# Reshaping a minibinder against a Nocardioides sigma factor

A helical phenylalanine offers its ring to a binder on this target, a sigma-70 family RNA polymerase sigma factor from Nocardioides. Leucines and valines extend the nonpolar surface, and arginines and glutamates add charge.

Target sequence: MDEDPAGEHRLVDRARRGDPDAWELLYRRAYPRLIAFARRRLMAEEQAEEAVSETMARAMDAIGRYRPGSSGIEGWLFGIARNVVLESYRSSGRHRATDPTSLTAIAATPAQGSPEHAVLVTEERRMLVTAFERLSAADRELLELRVLAGLDAQQVGALTGRRAGAVRTAQSRALARLRTNFEGLMA

Starting binder, 67 residues: MIESLEELREAMVASGVISPGARVRAALRLAPDSPDYLHVLYDADGRLYAEAVRVPSDRRVEVIGSD

A model of the two together, with the target as the first chain:
Amino acid sequence: MDEDPAGEHRLVDRARRGDPDAWELLYRRAYPRLIAFARRRLMAEEQAEEAVSETMARAMDAIGRYRPGSSGIEGWLFGIARNVVLESYRSSGRHRATDPTSLTAIAATPAQGSPEHAVLVTEERRMLVTAFERLSAADRELLELRVLAGLDAQQVGALTGRRAGAVRTAQSRALARLRTNFEGLMA
Amino acid sequence: MIESLEELREAMVASGVISPGARVRAALRLAPDSPDYLHVLYDADGRLYAEAVRVPSDRRVEVIGSD
């Protein structure tokens, strides 16, 4: 029935009118990625859930200012989530000994059915987690926005002040560094 | 949702992302409750590769950033 990208426009229009079903759809679609983004940056599960709830509350207050564009509604939500998480660092007031984004990543790689395969997957998964954590904060954020948040290069570019081409180049370099880090752990 | 490295390999082969002879070494799912997006390490032709992929429910694997 739609002749253009009317589905997002209709969802946004409904959200602007306060339609609870529209907000529930946005929440359900975004929650798995928003909570994972928050969990990797905040120490406590409760803090991560509060950050997602605050993200949605701010989104509801700010949806009238949302302009459909290159970042899309999901990119806009992640921009809010980024800000909420950064504010949570500042409001904690606690001095952290290391980079807050160095929280242990949870790798949910499905294990194969045999004990031998499960052990191999676990070891290489730990190496891949370590290789990812050795990336710079900027490389990690870029890969998380692309892969964890599922944003296209244009959406990430809008969030980070870069053109889509620059995002794709930076991603290629970050993946090469991830591979190099992983290879170093094998040696 | 992909539940094993063999399922991932099969989907990637069927989608033409890797050759049938390639071996998936590891995959990192950064969102336990969102299975669609993975970092994958795989061996092909004696070399190790790192890719970011999306695995939708229809198993048509897409390399993220391939354009």
């Amino acid at each position: 029935m739609d002749e253009d990208p009317a589905g997002e426009h209709r969802l946004v229009d409904r959200a602007r009118r306060g339609d609870p079903d529209a907000w529930e759809l946005l929440y359900r679609r975004a929650y798995p990625r928003l909570i994972a983004f928050a969990r990797r940056r905040l120490m406590a599960e409760e803090q991560a859930e509060e950050a997602v709830s605050e993200t949605m509350a701010r989104a509801m207050d700010a949806i009238g200012r949302y302009r459909p564009g290159s970042s899309g509604i999901e990119g806009w939500l992640f921009g809010i989530a980024r800000n909420v998480v950064l504010e949570s660092y500042r409001s904690s007031g606690r001095h952290r000994a290391t980079d807050p984004t160095s929280l242990t990543a949870i790798a949910a790689t499905p294990a194969q059915g045999s004990p031998e395969h499960a052990v191999l997957v676990t070891e290489e998964r730990r190496m891949l987690v370590t290789a990812f954590e050795r990336l710079s904060a900027a490389d990690r954020e870029l890969l998380e926005l692309r892969v964890l948040a599922g944003l296209d290069a244009q959406q990430v570019g809008a969030l980070t002040g870069r053109r889509a081409g620059a995002v794709r180049t930076a991603q290629s370099r970050a993946l090469a560094r991830l591979r190099t880090n992983f290879e170093g752990l094998m040696a | 949702m992909i539940e094993s490295l063999e399922e991932l390999r099969e989907a990637m082969v069927a989608s033409g992302v890797i050759s049938p002879g390639a071996r998936v070494r590891a995959a990192l799912r950064l969102a336990p409750d969102s299975p669609d997006y993975l970092h994958v390490l795989y061996d092909a032709d004696g070399r190790l590769y790192a890719e970011a992929v999306r695995v939708p429910s229809d198993r048509r694997v897409e390399v993220i950033g391939s354009d």

All structures and binding outcomes here were predicted by computer, not measured. Each variant was made from, and compared with, the best design so far, called the reference.

## G to A at position 65

Binder G65, in a loop that grazed target R146 and Q171, became alanine. Scored against the target, the variant showed a large loss in predicted affinity. No reliable complex emerged, and such faint contacts did not explain why.

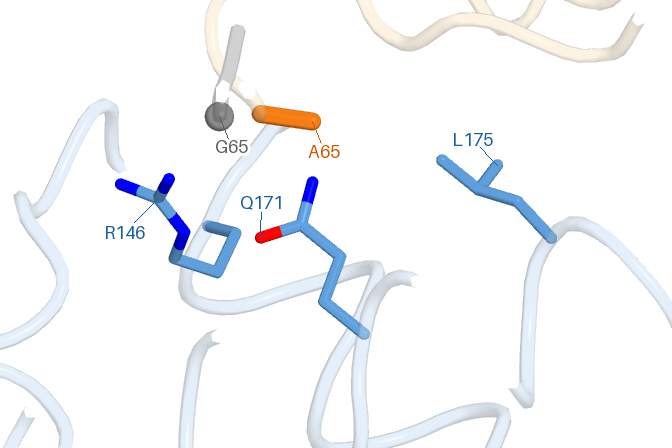
G to A at position 65 near target R146, Q171 and L175, with the old side chain gray, the new orange and target residues blue. Throughout, dashed lines are the polar contacts of just the one model drawn; some don't hold up in repeat predictions, and the text doesn't count them.

## E to R at position 51

Binder E51, on the third strand and scarcely reaching target L175, became arginine. Computationally, this binder bound far less favorably than the reference. Its placement was uncertain. Reversing the charge may have been costly against an arginine-rich site.

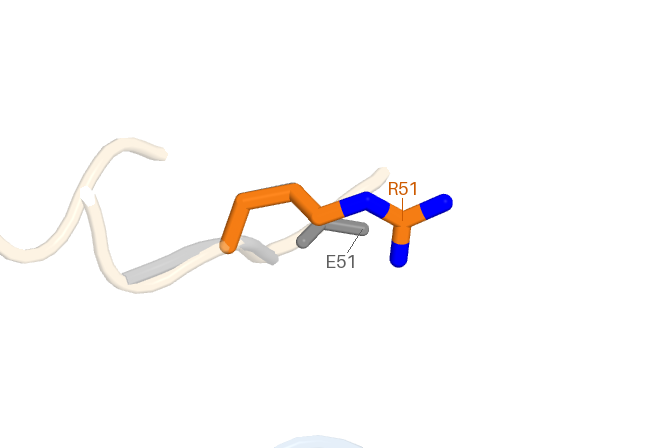
E to R at position 51, with the variant laid onto the earlier design's pose.

## S to D at position 34

Binder S34, a loop residue resting against target R33, became aspartate. The complex was predicted to hold far less tightly than the reference. No dependable arrangement was found. Aspartate might have paired with that arginine, so the contact did not explain the loss.

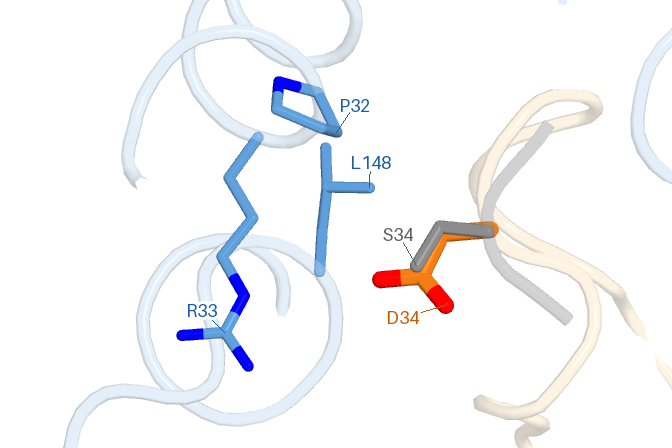
S to D at position 34 near target P32, R33 and L148.

## P to Y at position 56 and S to N at position 66

Binder P56, on the third strand, became tyrosine, and loop residue S66 became asparagine. Neither had touched the target consistently. Predicted binding showed a gain, and this variant became the reference.

Y56 brushed target M1 and D2, while N66 made no lasting contact. Replacing proline, which lacks a backbone amide hydrogen, may have steadied the strand, but neither change was tested alone.

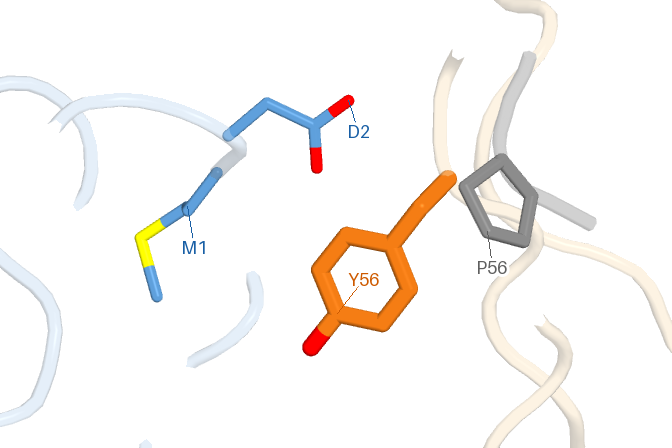
P to Y at position 56 near target M1 and D2.

## G to A at position 65, alongside Y56 and N66

Binder G65, now lightly touching target R146, R168 and Q171, again became alanine. The prediction placed it about level with the reference, and it was not kept. A65 grazed only Q171, and binder Y37 lost contact with target G150. The cost of this change apparently depended on the surrounding design.

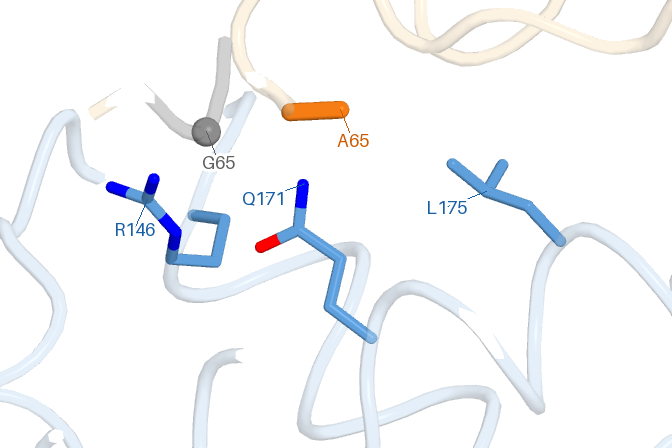
G to A at position 65 near target R146, Q171 and L175.

## L to W at position 30 and A to L at position 52

Binder L30, in a loop against target F132, E144, V147 and L148, became tryptophan. Binder A52, on the third strand against target L175, became leucine. The variant suffered a large loss in computed affinity and could not be placed reliably. Either larger side chain could have crowded the interface.

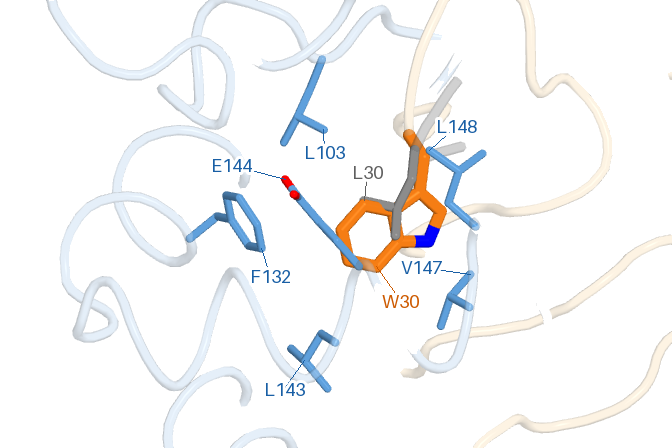
L to W at position 30 among target F132, E144, V147 and L148.

## I to P at position 64

Binder I64 became proline. This loop residue had lain against target R146 and V147, its backbone hydrogen-bonded to target Q171. In the calculation, the variant bound much less favorably than the reference, with no convincing pose. Proline restricts the backbone and cannot donate a hydrogen bond, so it may have disrupted both bonding and packing.

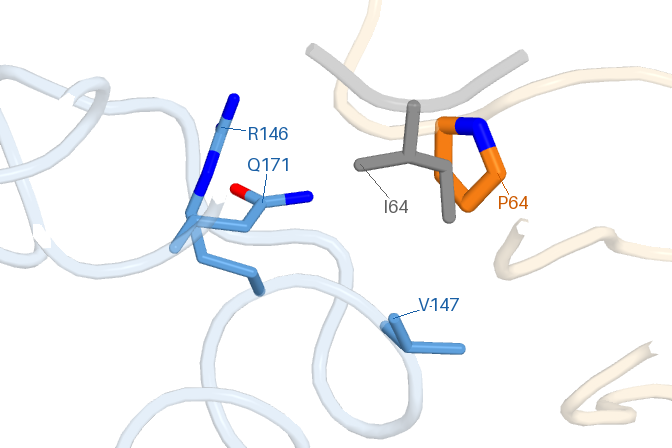
I to P at position 64 near target R146, V147 and Q171.

## Y to R at position 56

Binder Y56, which skimmed target M1 and D2, became arginine. The modelled complex held about as tightly as the reference, which was retained. The binder shifted, and R56 just reached D2. The earlier gain therefore probably did not require an aromatic ring here.

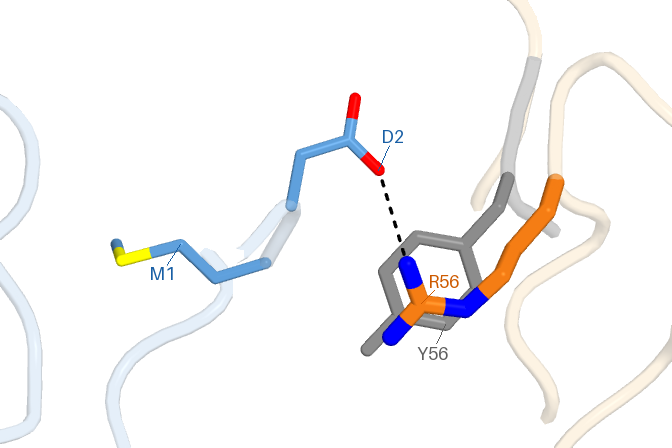
Y to R at position 56 near target M1 and D2.

## L to F at position 30

Binder L30, against target F132, E144, V147 and L148, became phenylalanine. The result for predicted binding was parity with the reference, and leucine stayed. F30 kept those partners and added target R40, L103 and L143. There was evidently room for a ring, but more contact brought no clear benefit.

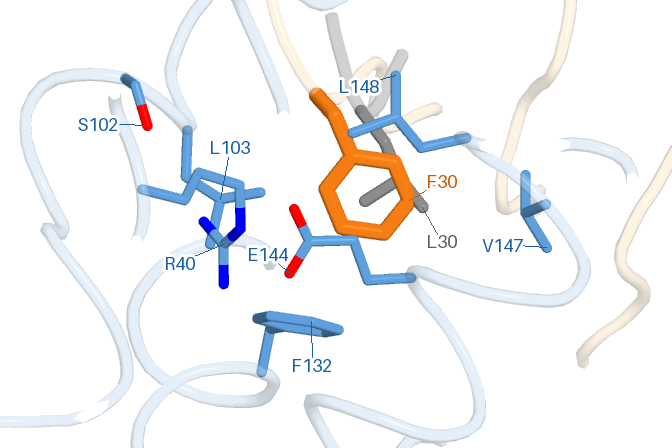
L to F at position 30 among target R40, L103, F132, E144, V147 and L148.

## L to Q at positions 5 and 48

Two binder leucines became glutamine: L5, in the helix against target I106, A107 and A108, and L48, on the third strand against target R179, F182 and E183. Computed binding placed the variant below the reference.

Q5 only grazed target T122, whereas Q48 kept its partners. Elsewhere, binder R54 gained a salt bridge to target D2 and binder A50 lost target R179, among other adjustments. Polar amides probably replaced leucine's nonpolar packing poorly, though the two effects could not be separated.

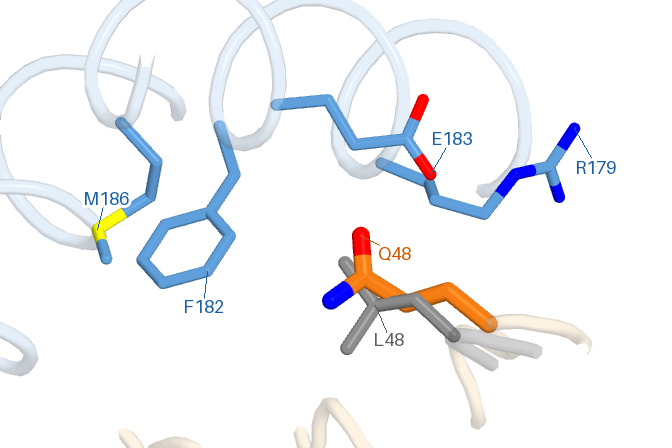
L to Q at position 48 near target R179, F182, E183 and M186.

## Y to S at position 37 and A to Q at position 52

Binder Y37, on the second strand, became serine, and A52 became glutamine. The tyrosine had hydrogen-bonded to target R33 and leaned on R33, V147, L148 and G150, while the alanine had met target L175. Against the target, predicted affinity fell steeply.

No trustworthy complex resulted. Losing the ring was one possible cause. Crowding at position 52 was another, since both variants that enlarged it fared badly, though each carried a second change.

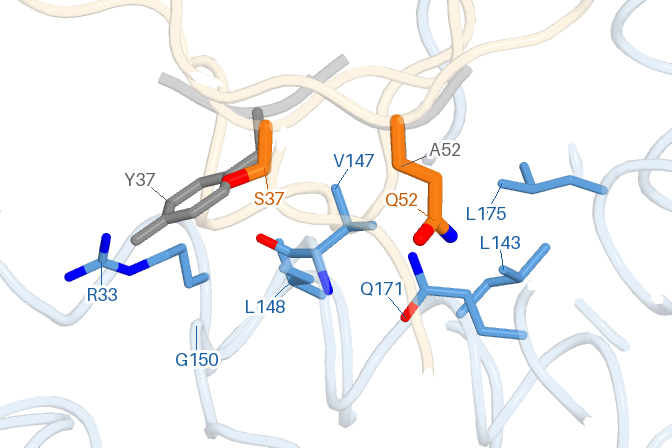
Y to S at position 37 and A to Q at position 52, laid onto the earlier design's pose, near target R33, V147, L148 and L175.

## H to V at position 39

Binder H39, on the second strand against target L143 and V147, became valine. Computationally, this binder bound more favorably than the reference and replaced it.

V39 itself had no consistent target contact, and the pose shifted. Binder R25 gained target F182, binder L28 traded target F132 for V129, and binder D36 reached target V147. Binder Y37 lost its packing against target R33 and V147. Valine suits strands, and it probably helped indirectly by letting the sheet settle differently.

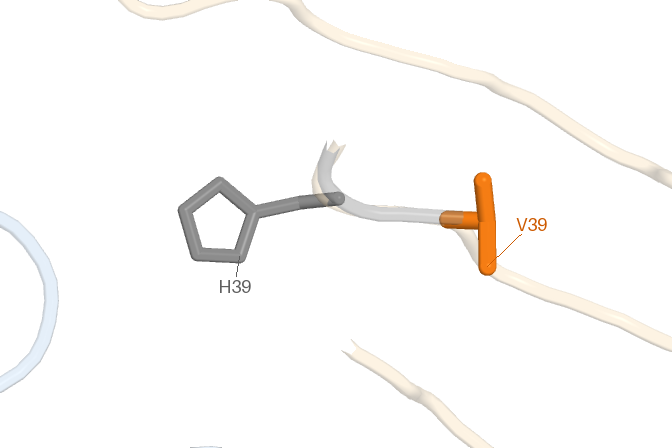
H to V at position 39, with the old binder laid onto the new pose.

## I to T at position 2 and S to E at position 57

Binder I2, which brushed target V119, became threonine, and binder S57, without a regular partner, became glutamate. The complex was expected to hold about as tightly as the reference, and neither change was kept. Neither new loop residue engaged the target steadily, which likely explained the indifference.

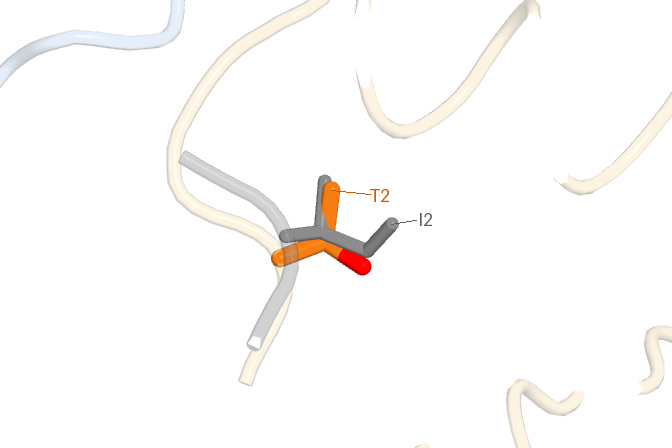
I to T at position 2 of the binder.

## P to Q at position 32 and D to W at position 67

Binder P32, in a loop against target H117, became glutamine, and the terminal D67 became tryptophan. D67 had formed a salt bridge with target R146 and hydrogen bonds with target A153 and R168, while lying against the like-charged target D152. Predicted binding showed a large loss relative to the reference.

The binder moved, and Q32 merely skimmed target Q112. W67 lay against R146 and D152, with a backbone hydrogen bond to R146. Losing the salt bridge, the proline's rigidity or both may have been responsible.

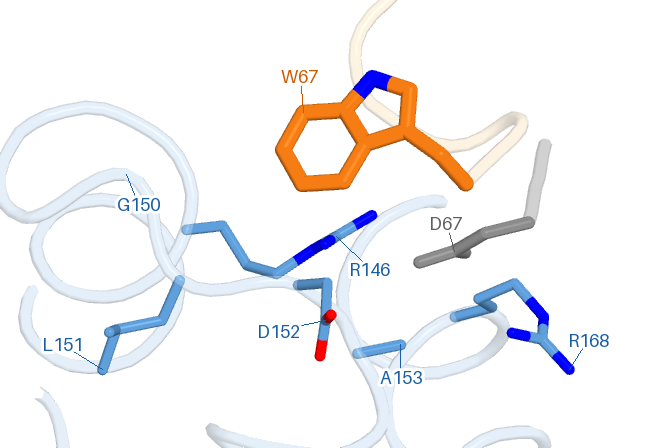
D to W at position 67 near target R146, D152, A153 and R168.

## D to S at position 36

Binder D36, on the second strand against target V147, became serine. The prediction placed this variant above the reference, and the change was carried forward. S36 still met V147, which gained contact with binder I64 and lost it with binder L38. A small neutral side chain was probably easier than a charged one to shield from water beside valine.

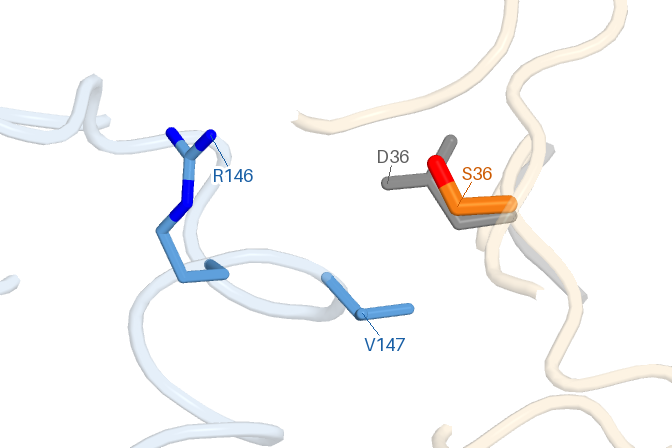
D to S at position 36 near target R146 and V147.

## A to D at position 26 and R to K at position 54

Binder A26, on the first strand against target E124, L128 and F182, became aspartate. Binder R54, on the third strand and salt-bridged to target D2, became lysine. The variant showed essentially no change in predicted affinity and was not kept.

D26 retained L128 and F182, while K54 lost the bridge. Binder L28 and L38 gained target F132 and L143, respectively, perhaps offsetting the losses.

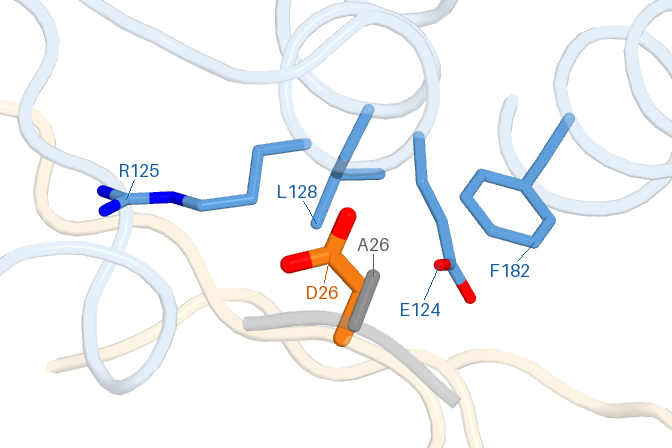
A to D at position 26 near target E124, R125, L128 and F182.

## L to V at position 30

Binder L30 became valine. It had contacted target F132, E144, V147 and L148, with a backbone hydrogen bond to target R40. As modelled, the variant bound less favorably than the reference. V30 kept only V147 and L148. Valine was probably too short to span a patch that leucine and phenylalanine both covered.

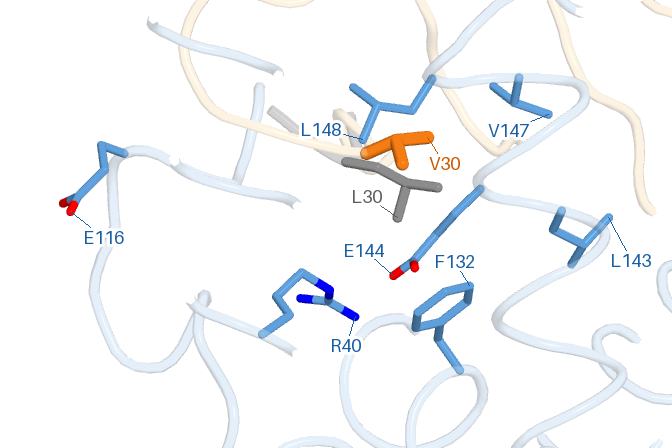
L to V at position 30 among target R40, F132, E144, V147 and L148.

## The resulting design and the target's preferences

The best design combined D to S at position 36, H to V at position 39, P to Y at position 56 and S to N at position 66. Its predicted binding was far better than the starting binder's, and its interface was modelled with confidence.

Final sequence: MIESLEELREAMVASGVISPGARVRAALRLAPDSPSYLVVLYDADGRLYAEAVRVYSDRRVEVIGND

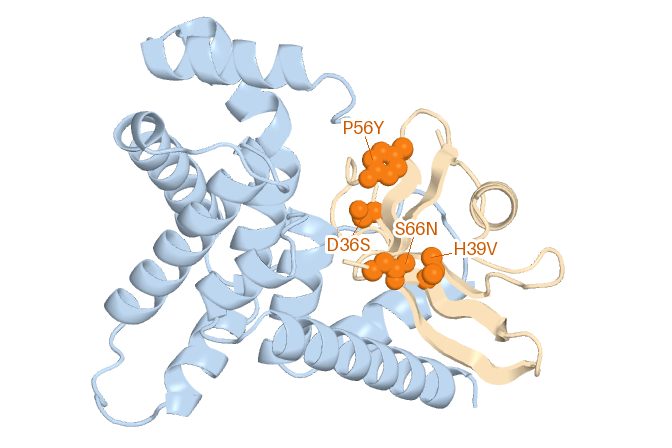
The final complex, with the target pale blue, the binder pale orange and side chains that differ from the start as orange spheres.

The predictions favored a largely nonpolar sheet against the target's helices. Binder A26, L28, L38 and V40 covered target L128, V129, F132, L178 and F182, while binder L48 and A50 met target L175, R179 and E183. Binder R25, R54 and D67 formed salt bridges with target E124, D2 and R146, respectively, although the R54 bridge appeared dispensable.

Around target V147, the predictions favored leucine or phenylalanine at binder position 30, serine over aspartate at 36 and isoleucine over proline at 64. Valine was preferred to histidine at 39, despite making no steady contact.

They disfavored valine at binder position 30, aspartate at 34 and arginine at 51, and tolerated alanine at 65 in only one of two backgrounds. Paired changes suggested, less certainly, avoiding tryptophan at 30, bulk at 52, polar replacements for L5 and L48, and the loss of binder P32, Y37 or D67.